Q: The target is an acylphosphatase from Actinomycetota: MSAVVRVHVLVSGHVQGVGYRWFVRGLADAAGLAGSARNLPDGRVEVELEGPADDVRAVVAALEGPRAPGAVTGVTREERPVQGGRGFTTG

The starting binder is a nanobody, numbered sequentially along its chain: QVQLVESGGGLVRTGGSLRLSCAASGSISNIFFAKWYRQAPGLQREWIATIFFDGIARYASSVEGRFTGSRENEETVYLYLNNLEPEDTAVYYCEVWIFKTGESYWGQGTQVTVSS

Modelled complex:
């Protein structure tokens, strides 16, 4: 019964070209979250996740955990307004 | 290959308790989540609990305060059912999602029957 939240996450490290966006999509789909993951020109991955707060928290925790592909060196997060979207996309 | 073993169902009186377990075996080591569902005859399957890899749990309002999920290790998840009522009679299912495979796996279900 968690409140719906939306978070914006920037992931730094060796995270492009290693399957990171597919990993994020897999977690988001499994948790039923809306959002996106896309590669940024500066080498980071930008992730947005929307859904129940506890589910979002769990996915964010996994994004920087030892199961993530590549080598995460930093994660920053910021809350954003809820958008009400469905589905998860990668780009 | 991942194999799920569900157990702990049975017949109990109103007010009784049961402990359900869901154990994954085979080549897995890491569960992202375990979810518990139940399905009473003639009704749709109902989500009742999620236990995440870090131990945080979430519950449906219909069972919150009476049911408690816990995680013993990376391969076993429990669901404690307390203060059971006849309306809790259902087949209980677990779904686990495993980091290594990126897939969900389901048990075959365990019957819980609560008598008046």
């Amino acid at each position: 019964m968690s409140a719906v939240v939306r978070v914006h996450v920037l992931v730094s490290g060796h995270v492009q070209g290693v399957g990171y966006r597919w990993f994020v999509r897999g977690l988001a789909d499994a948790a039923g979250l809306a959002g996106s993951a896309r590669n940024l020109p500066d080498g980071r991955v930008e992730v947005e996740l929307e859904g129940p707060a506890d589910d979002v928290r769990a996915v964010v925790a996994a994004l920087e955990g030892p199961r993530a592909p590549g080598a995460v060196t930093g994660v920053t997060r910021e809350e954003r307004p809820v958008q009400g979207g469905r589905g998860f996309t990668t780009g | 290959q991942v194999q799920l073993v569900e157990s702990g169902g049975g017949l109990v009186r109103t007010g009784g308790s049961l402990r359900l377990s869901c154990a994954a075996s085979g080549s897995i080591s890491n569960i992202f989540f375990a979810k518990w569902y139940r399905q009473a005859p003639g009704l749709q399957r109902e989500w009742i609990a999620t236990i995440f890899f870090d131990g945080i749990a979430r519950y449906a309002s219909s069972v919150e305060g009476r049911f408690t999920g816990s995680r013993e290790n990376e391969e076993t998840v429990y669901l404690y059912l307390n203060n059971l009522e006849p309306e809790d009679t259902a087949v209980y299912y677990c779904e686990v999602w495993i980091f290594k495979t990126g897939e969900s796996y389901w048990g075959q279900g365990t019957q819980v029957t609560v008598s008046s």

How does it sit?

A: The structures and binding effects here are computed predictions, not measurements. The nanobody covers two helical stretches of the target, Phe23 to Ala30 and Asp54 to Ala62, plus Arg67 in a loop. It uses Asn30, Phe32 and Phe33 from CDR1; Phe52, Phe53, Ile56 and Arg58 from CDR2; and Trp97 and Phe99 from CDR3. Its Arg58 forms a salt bridge with the target's Asp55. Each variant is compared with the parent sequence, meaning the best design so far.

Q: The binder's Phe33 rests on the target's Ala30. Is the F33V variant expected to keep, gain or lose binding?

A: It is likely to lose a great deal, and the model cannot place it reliably. Valine may be too short to reach across to Ala30.

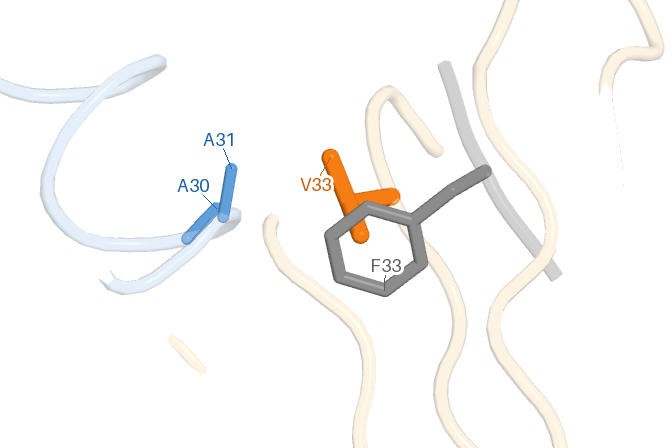
F33V beside target Ala30 and Ala31, with the old side chain in grey, the new one in orange and target residues in blue. Dashes in these pictures mark polar contacts in a single prediction; the text counts only contacts that most of the models share.

Q: Phe52 in CDR2 lies against the target's Asp55 and Ala58. True or false: F52H is predicted to cost some binding.

A: True, and the docking becomes uncertain. Histidine's smaller, more polar ring probably covers Ala58 less well.

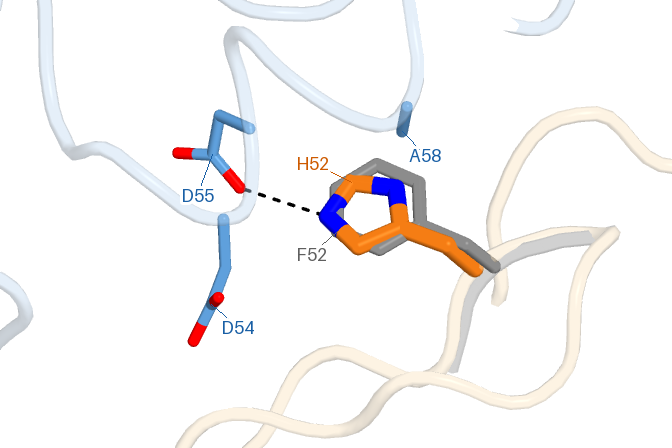
F52H with target Asp54, Asp55 and Ala58.

Q: F52L replaces the same ring over Asp55 and Ala58. Is complex formation predicted to be favoured or disfavoured?

A: Disfavoured, again without a dependable arrangement. Leucine is hydrophobic too, so the ring's shape or reach seems to matter.

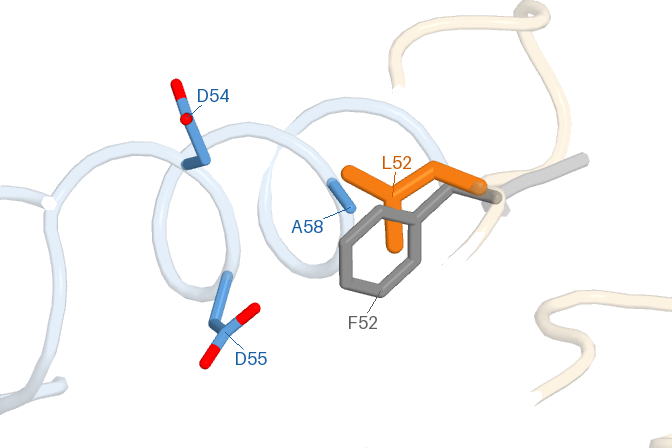
F52L laid onto the parent's pose, with target Asp54, Asp55 and Ala58.

Q: F52Y adds a hydroxyl to that ring. Say whether it raises predicted binding.

A: It does, greatly. Tyr52 keeps both contacts and adds a hydrogen bond to the target's Asp55, although the binder's Phe53 slips off Ala58. Tyrosine likely suits this spot because it can both cover a methyl group and donate to a carboxylate. F52Y joins the parent sequence.

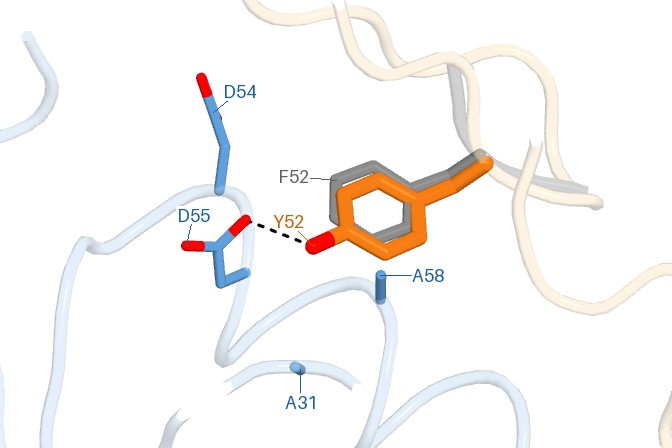
F52Y with target Ala31, Asp54, Asp55 and Ala58.

Q: Asn30 in CDR1 touches the target's Arg67 and hydrogen-bonds to it. Does N30D make a better binder in the model?

A: Yes. Asp30 stays against Arg67 and now forms a salt bridge. Adding a complementary charge with almost no change in shape is the likely benefit. N30D is carried forward.

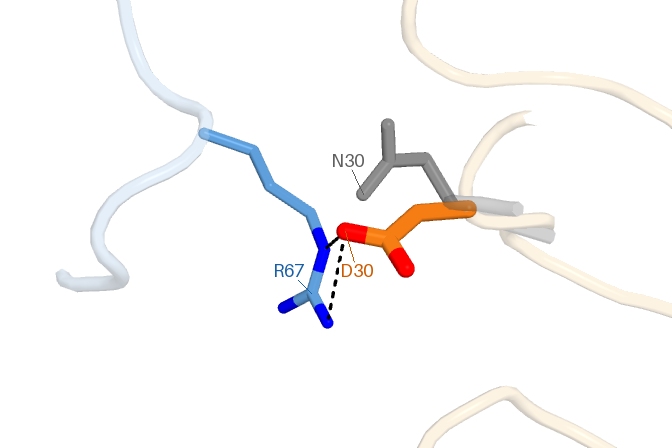
N30D with target Arg67.

Q: Trp97 in CDR3 covers the target's Gly26, Leu27 and Ala30. Should W97P be expected to keep, gain or lose binding?

A: To lose it heavily. Pro97 reaches only Ala30, and the nanobody shifts, rearranging contacts in CDR1 and CDR2. Proline probably leaves the helix surface uncovered, and it may also distort the binder's backbone.

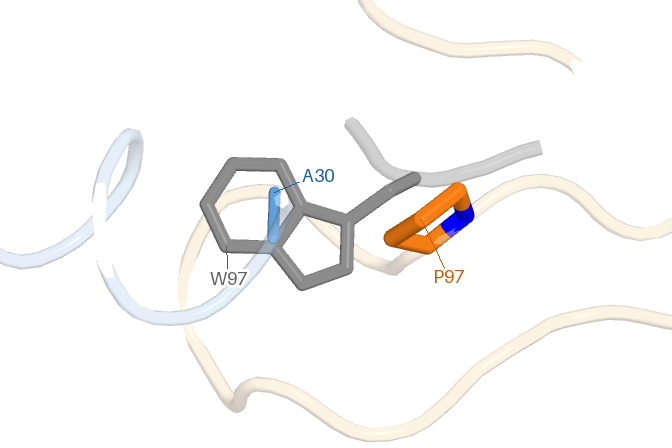
W97P with target Ala30, the old binder laid onto the new pose.

Q: The binder's Tyr52 touches the target's Ala58 and hydrogen-bonds to Asp55. True or false: Y52M would cost predicted binding.

A: True, a lot of it, and no trustworthy complex emerges. Flexible methionine has neither ring nor hydroxyl, which plausibly explains the loss.

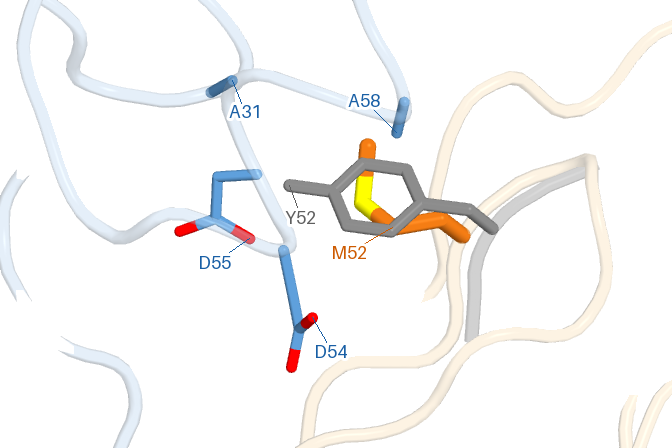
Y52M with target Ala31, Asp54, Asp55 and Ala58.

Q: Phe32 in CDR1 nestles among the target's Leu27, Ala58 and Val59. Does the model favour or disfavour the complex with F32I?

A: It strongly disfavours it and finds no convincing placement. Phenylalanine spans both helices here, and the shorter, branched isoleucine presumably cannot.

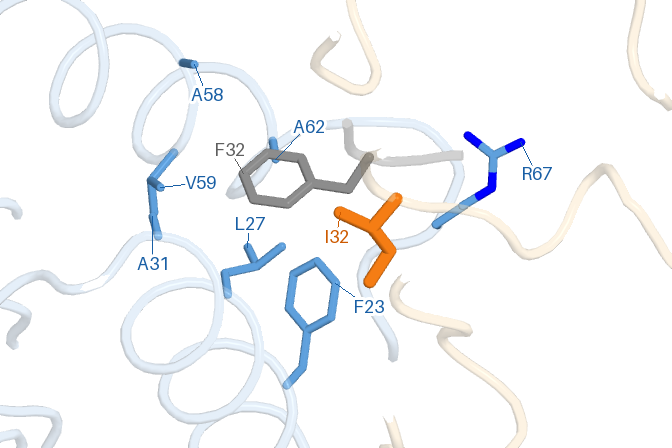
F32I with target Phe23, Leu27, Ala31, Ala58, Val59, Ala62 and Arg67.

Q: In CDR2, Phe53 touches the target's Ala61 and Ala62, while Ile56 touches its Asp54 and Arg57. Say whether F53Y with I56L raises predicted binding.

A: It doesn't; it lowers it. Tyr53 stays on Ala62 and hydrogen-bonds to its backbone but leaves Ala61, and Leu56 retains only Arg57. The lost packing may outweigh the new bond, though neither mutation can be blamed individually.

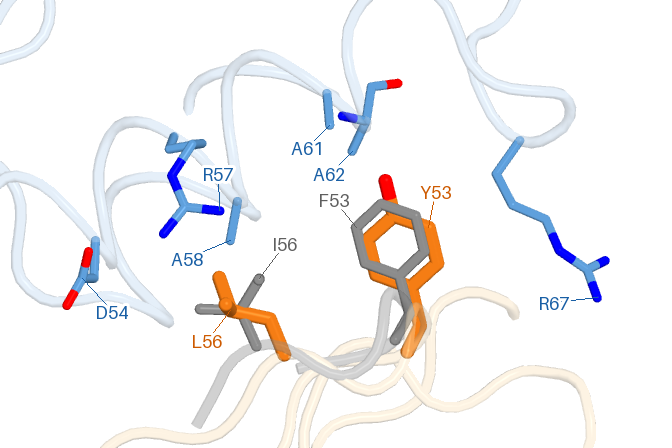
F53Y and I56L with target Asp54, Arg57, Ala58, Ala61, Ala62 and Arg67.

Q: W97Y changes the binder's ring over target Gly26, Leu27 and Ala30. Is this predicted to be a better binder?

A: Yes, it is. Tyr97 touches the same residues, so the contacts do not explain the gain. Glycine and alanine leave a shallow surface on a helix, and the smaller ring may simply fit it more comfortably. W97Y enters the parent sequence.

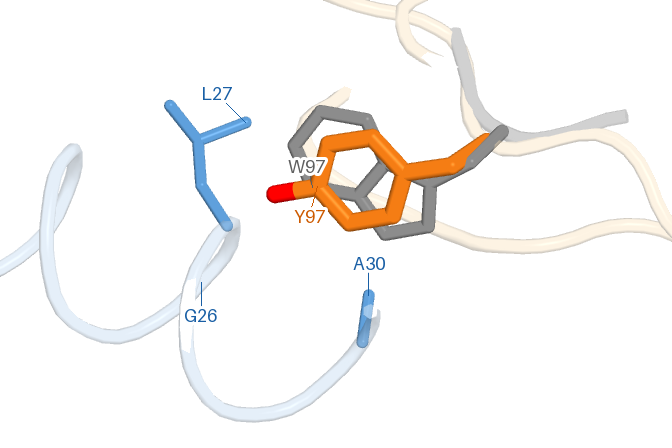
W97Y with target Gly26, Leu27 and Ala30.

Q: Phe99 in CDR3 contacts the target's Phe23, Leu27, Ala62 and Arg67. Is F99E likely to keep, gain or lose binding?

A: A large loss is predicted. Glu99 touches only Arg67, without a salt bridge, and the binder's Phe53 loses its own contact with that arginine. The site is mostly hydrophobic, so a carboxylate is probably a poor replacement despite the positive charge nearby.

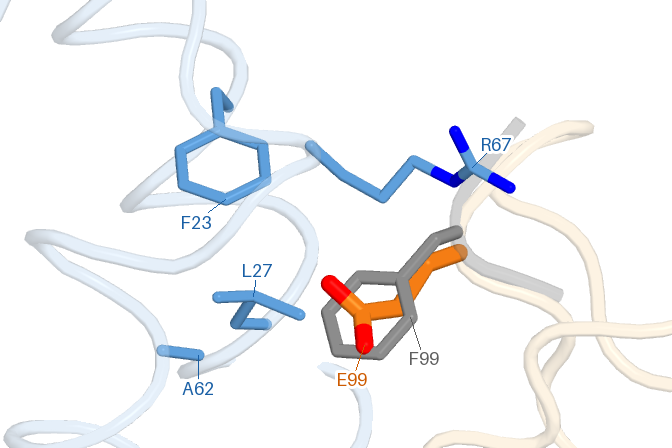
F99E with target Phe23, Leu27, Ala62 and Arg67.

Q: In the current parent, Phe53 lies across the target's Ala61, Ala62 and Arg67. True or false: F53I is expected to cost binding.

A: True, by a wide margin. Ile53 leaves both alanines and only grazes Arg67. Spanning the helix end and the loop seems to take a broad ring.

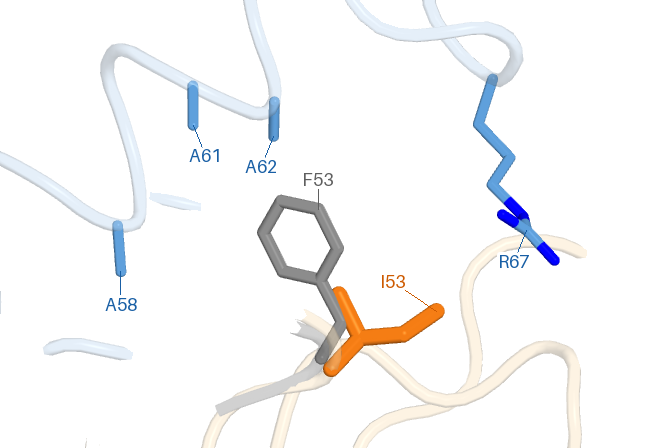
F53I with target Ala58, Ala61, Ala62 and Arg67.

Q: The binder's Phe33 rests on target Ala30, and the binder's own Asp54 just brushes target Ala61. Is the modelled complex favoured or disfavoured by F33R with D54N?

A: Favoured. Arg33 keeps the Ala30 contact and hydrogen-bonds to its backbone, while the binder's Lys35 gives up such a bond. Asn54 only skims Ala58 and Ala61. The binder's Phe32 trades Ala58 for Ala30, its Tyr52 gains Ala31, and its framework Arg71 comes near the like-charged target Arg67.

Arginine may supply the reach that valine lacks, and D54N removes a negative charge near an acidic part of the target. The credit cannot be divided, and both mutations are kept.

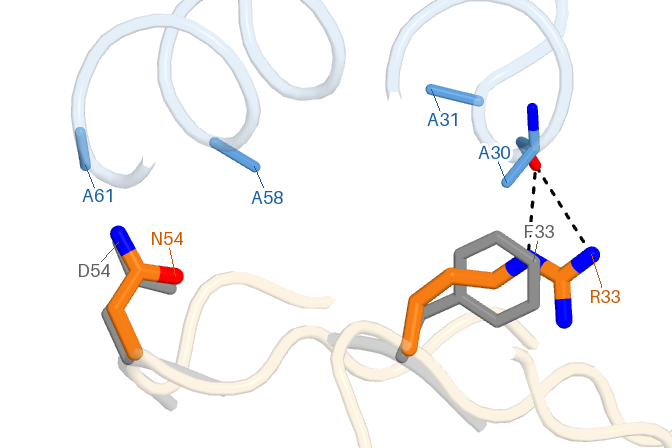
F33R and D54N with target Ala30, Ala31, Ala58 and Ala61.

Q: The binder's Tyr52 now touches target Ala31, Asp55 and Ala58, with its hydrogen bond to Asp55. Say whether Y52L raises predicted binding.

A: It doesn't; it lowers it sharply. Leu52 still meets Asp55 and Ala58 but loses Ala31 and the hydrogen bond. The binder's Phe32 also leaves Val59, and its Ile56 leaves Ala58. As before, position 52 appears to need a ring, preferably with a hydroxyl.

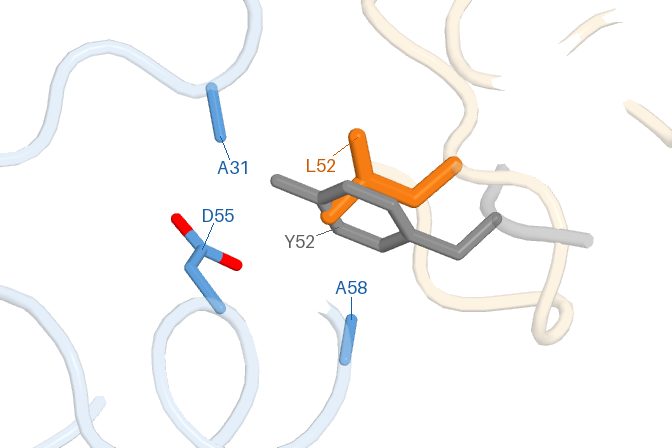
Y52L with target Ala31, Asp55 and Ala58.

Q: The binder's Phe53 covers target Ala61, Ala62 and Arg67, and its Tyr97 covers Gly26, Leu27 and Ala30. Do F53I and Y97V together make a better predicted binder?

A: No, a far worse one, whose position on the target is uncertain. Two rings give way to short branched side chains, probably thinning the packing on both helices. F53I is already very damaging alone, so the effect of Y97V is unknown.

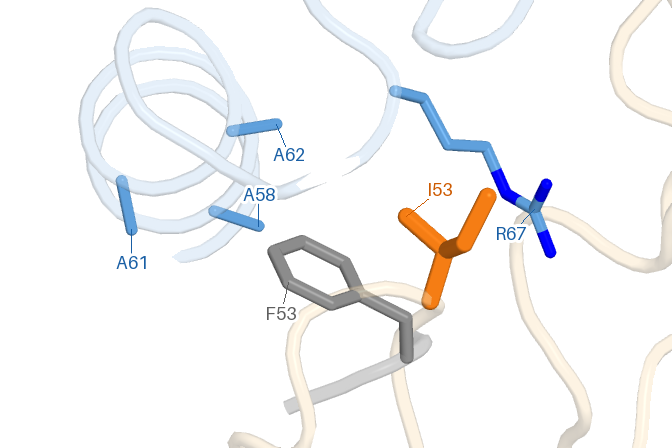
The F53I mutation of this pair, with target Ala58, Ala61, Ala62 and Arg67.

Q: The binder's Arg33 touches target Ala30 and bonds to its backbone, while Tyr52 contacts Ala31 and Ala58 and bonds to Asp55. With R33L and Y52L, is binding expected to be kept, gained or lost?

A: Lost, to a large degree. Leu33 touches Ala30 and Ala31, and Leu52 touches Asp55 and Ala58, but both hydrogen bonds disappear. The binder's Lys35 regains its bond to Ala30, while its Ile56 and Arg58 lose contacts. Y52L could account for the drop by itself, so this says little about Leu33.

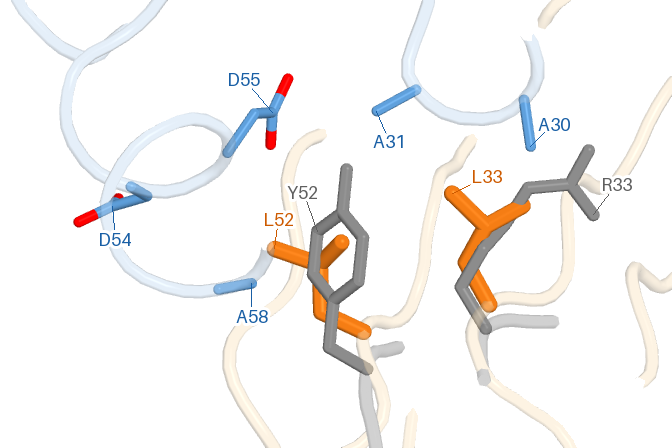
R33L and Y52L with target Ala30, Ala31, Asp54, Asp55 and Ala58.

Q: F53Y with Y97Q alters the ring on target Ala61, Ala62 and Arg67 and the ring on Gly26, Leu27 and Ala30. True or false: the pair would cost predicted binding.

A: True, and the cost is large. Tyr53 again bonds to the Ala62 backbone but touches only that residue, and Gln97 reaches only Ala30. The binder's Phe32 also loses Val59, and its Phe99 loses Phe23. Reduced hydrophobic coverage is the likely cause, though the two mutations cannot be separated.

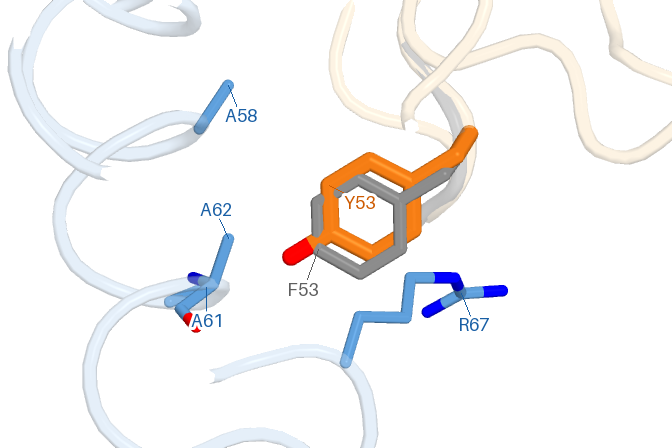
The F53Y mutation of this pair, with target Ala58, Ala61, Ala62 and Arg67.

Q: Which design is best overall?

A: The one carrying N30D, F33R, F52Y, D54N and W97Y. Its interface is confidently modelled, and it is predicted to bind far better than the starting design: QVQLVESGGGLVRTGGSLRLSCAASGSISDIFRAKWYRQAPGLQREWIATIYFNGIARYASSVEGRFTGSRENEETVYLYLNNLEPEDTAVYYCEVYIFKTGESYWGQGTQVTVSS

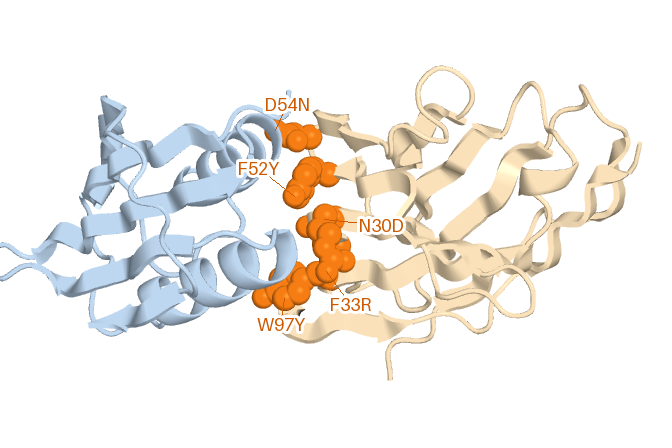
The final complex, with the target in pale blue, the binder in pale orange and the side chains that differ from the start as orange spheres.

Q: What does this target want from a binder?

A: The predictions favour aromatic rings over its alanine-rich helices. The binder's Phe32 bridges target Leu27 and Val59, Phe53 covers Ala61, Ala62 and Arg67, and Phe99 fills the patch around Phe23 and Leu27. At position 97, over Gly26 and Ala30, tyrosine does better than tryptophan.

They also favour polar partners that preserve this packing. Tyrosine at 52, bonding to target Asp55, gives the largest predicted gain, and aspartate at 30 pairs with target Arg67. Arginine at 33 reaches the Ala30 backbone, though its benefit is seen only alongside Asn54. The binder's Arg58 also pairs with Asp55, but its importance is untested.

The changes to avoid are short branched side chains at 32, 33 and 53, histidine, leucine or methionine at 52, proline at 97 and glutamate at 99. A new hydrogen bond is no guarantee either: both variants with Tyr53 gain one, lose packing and are predicted to bind less well.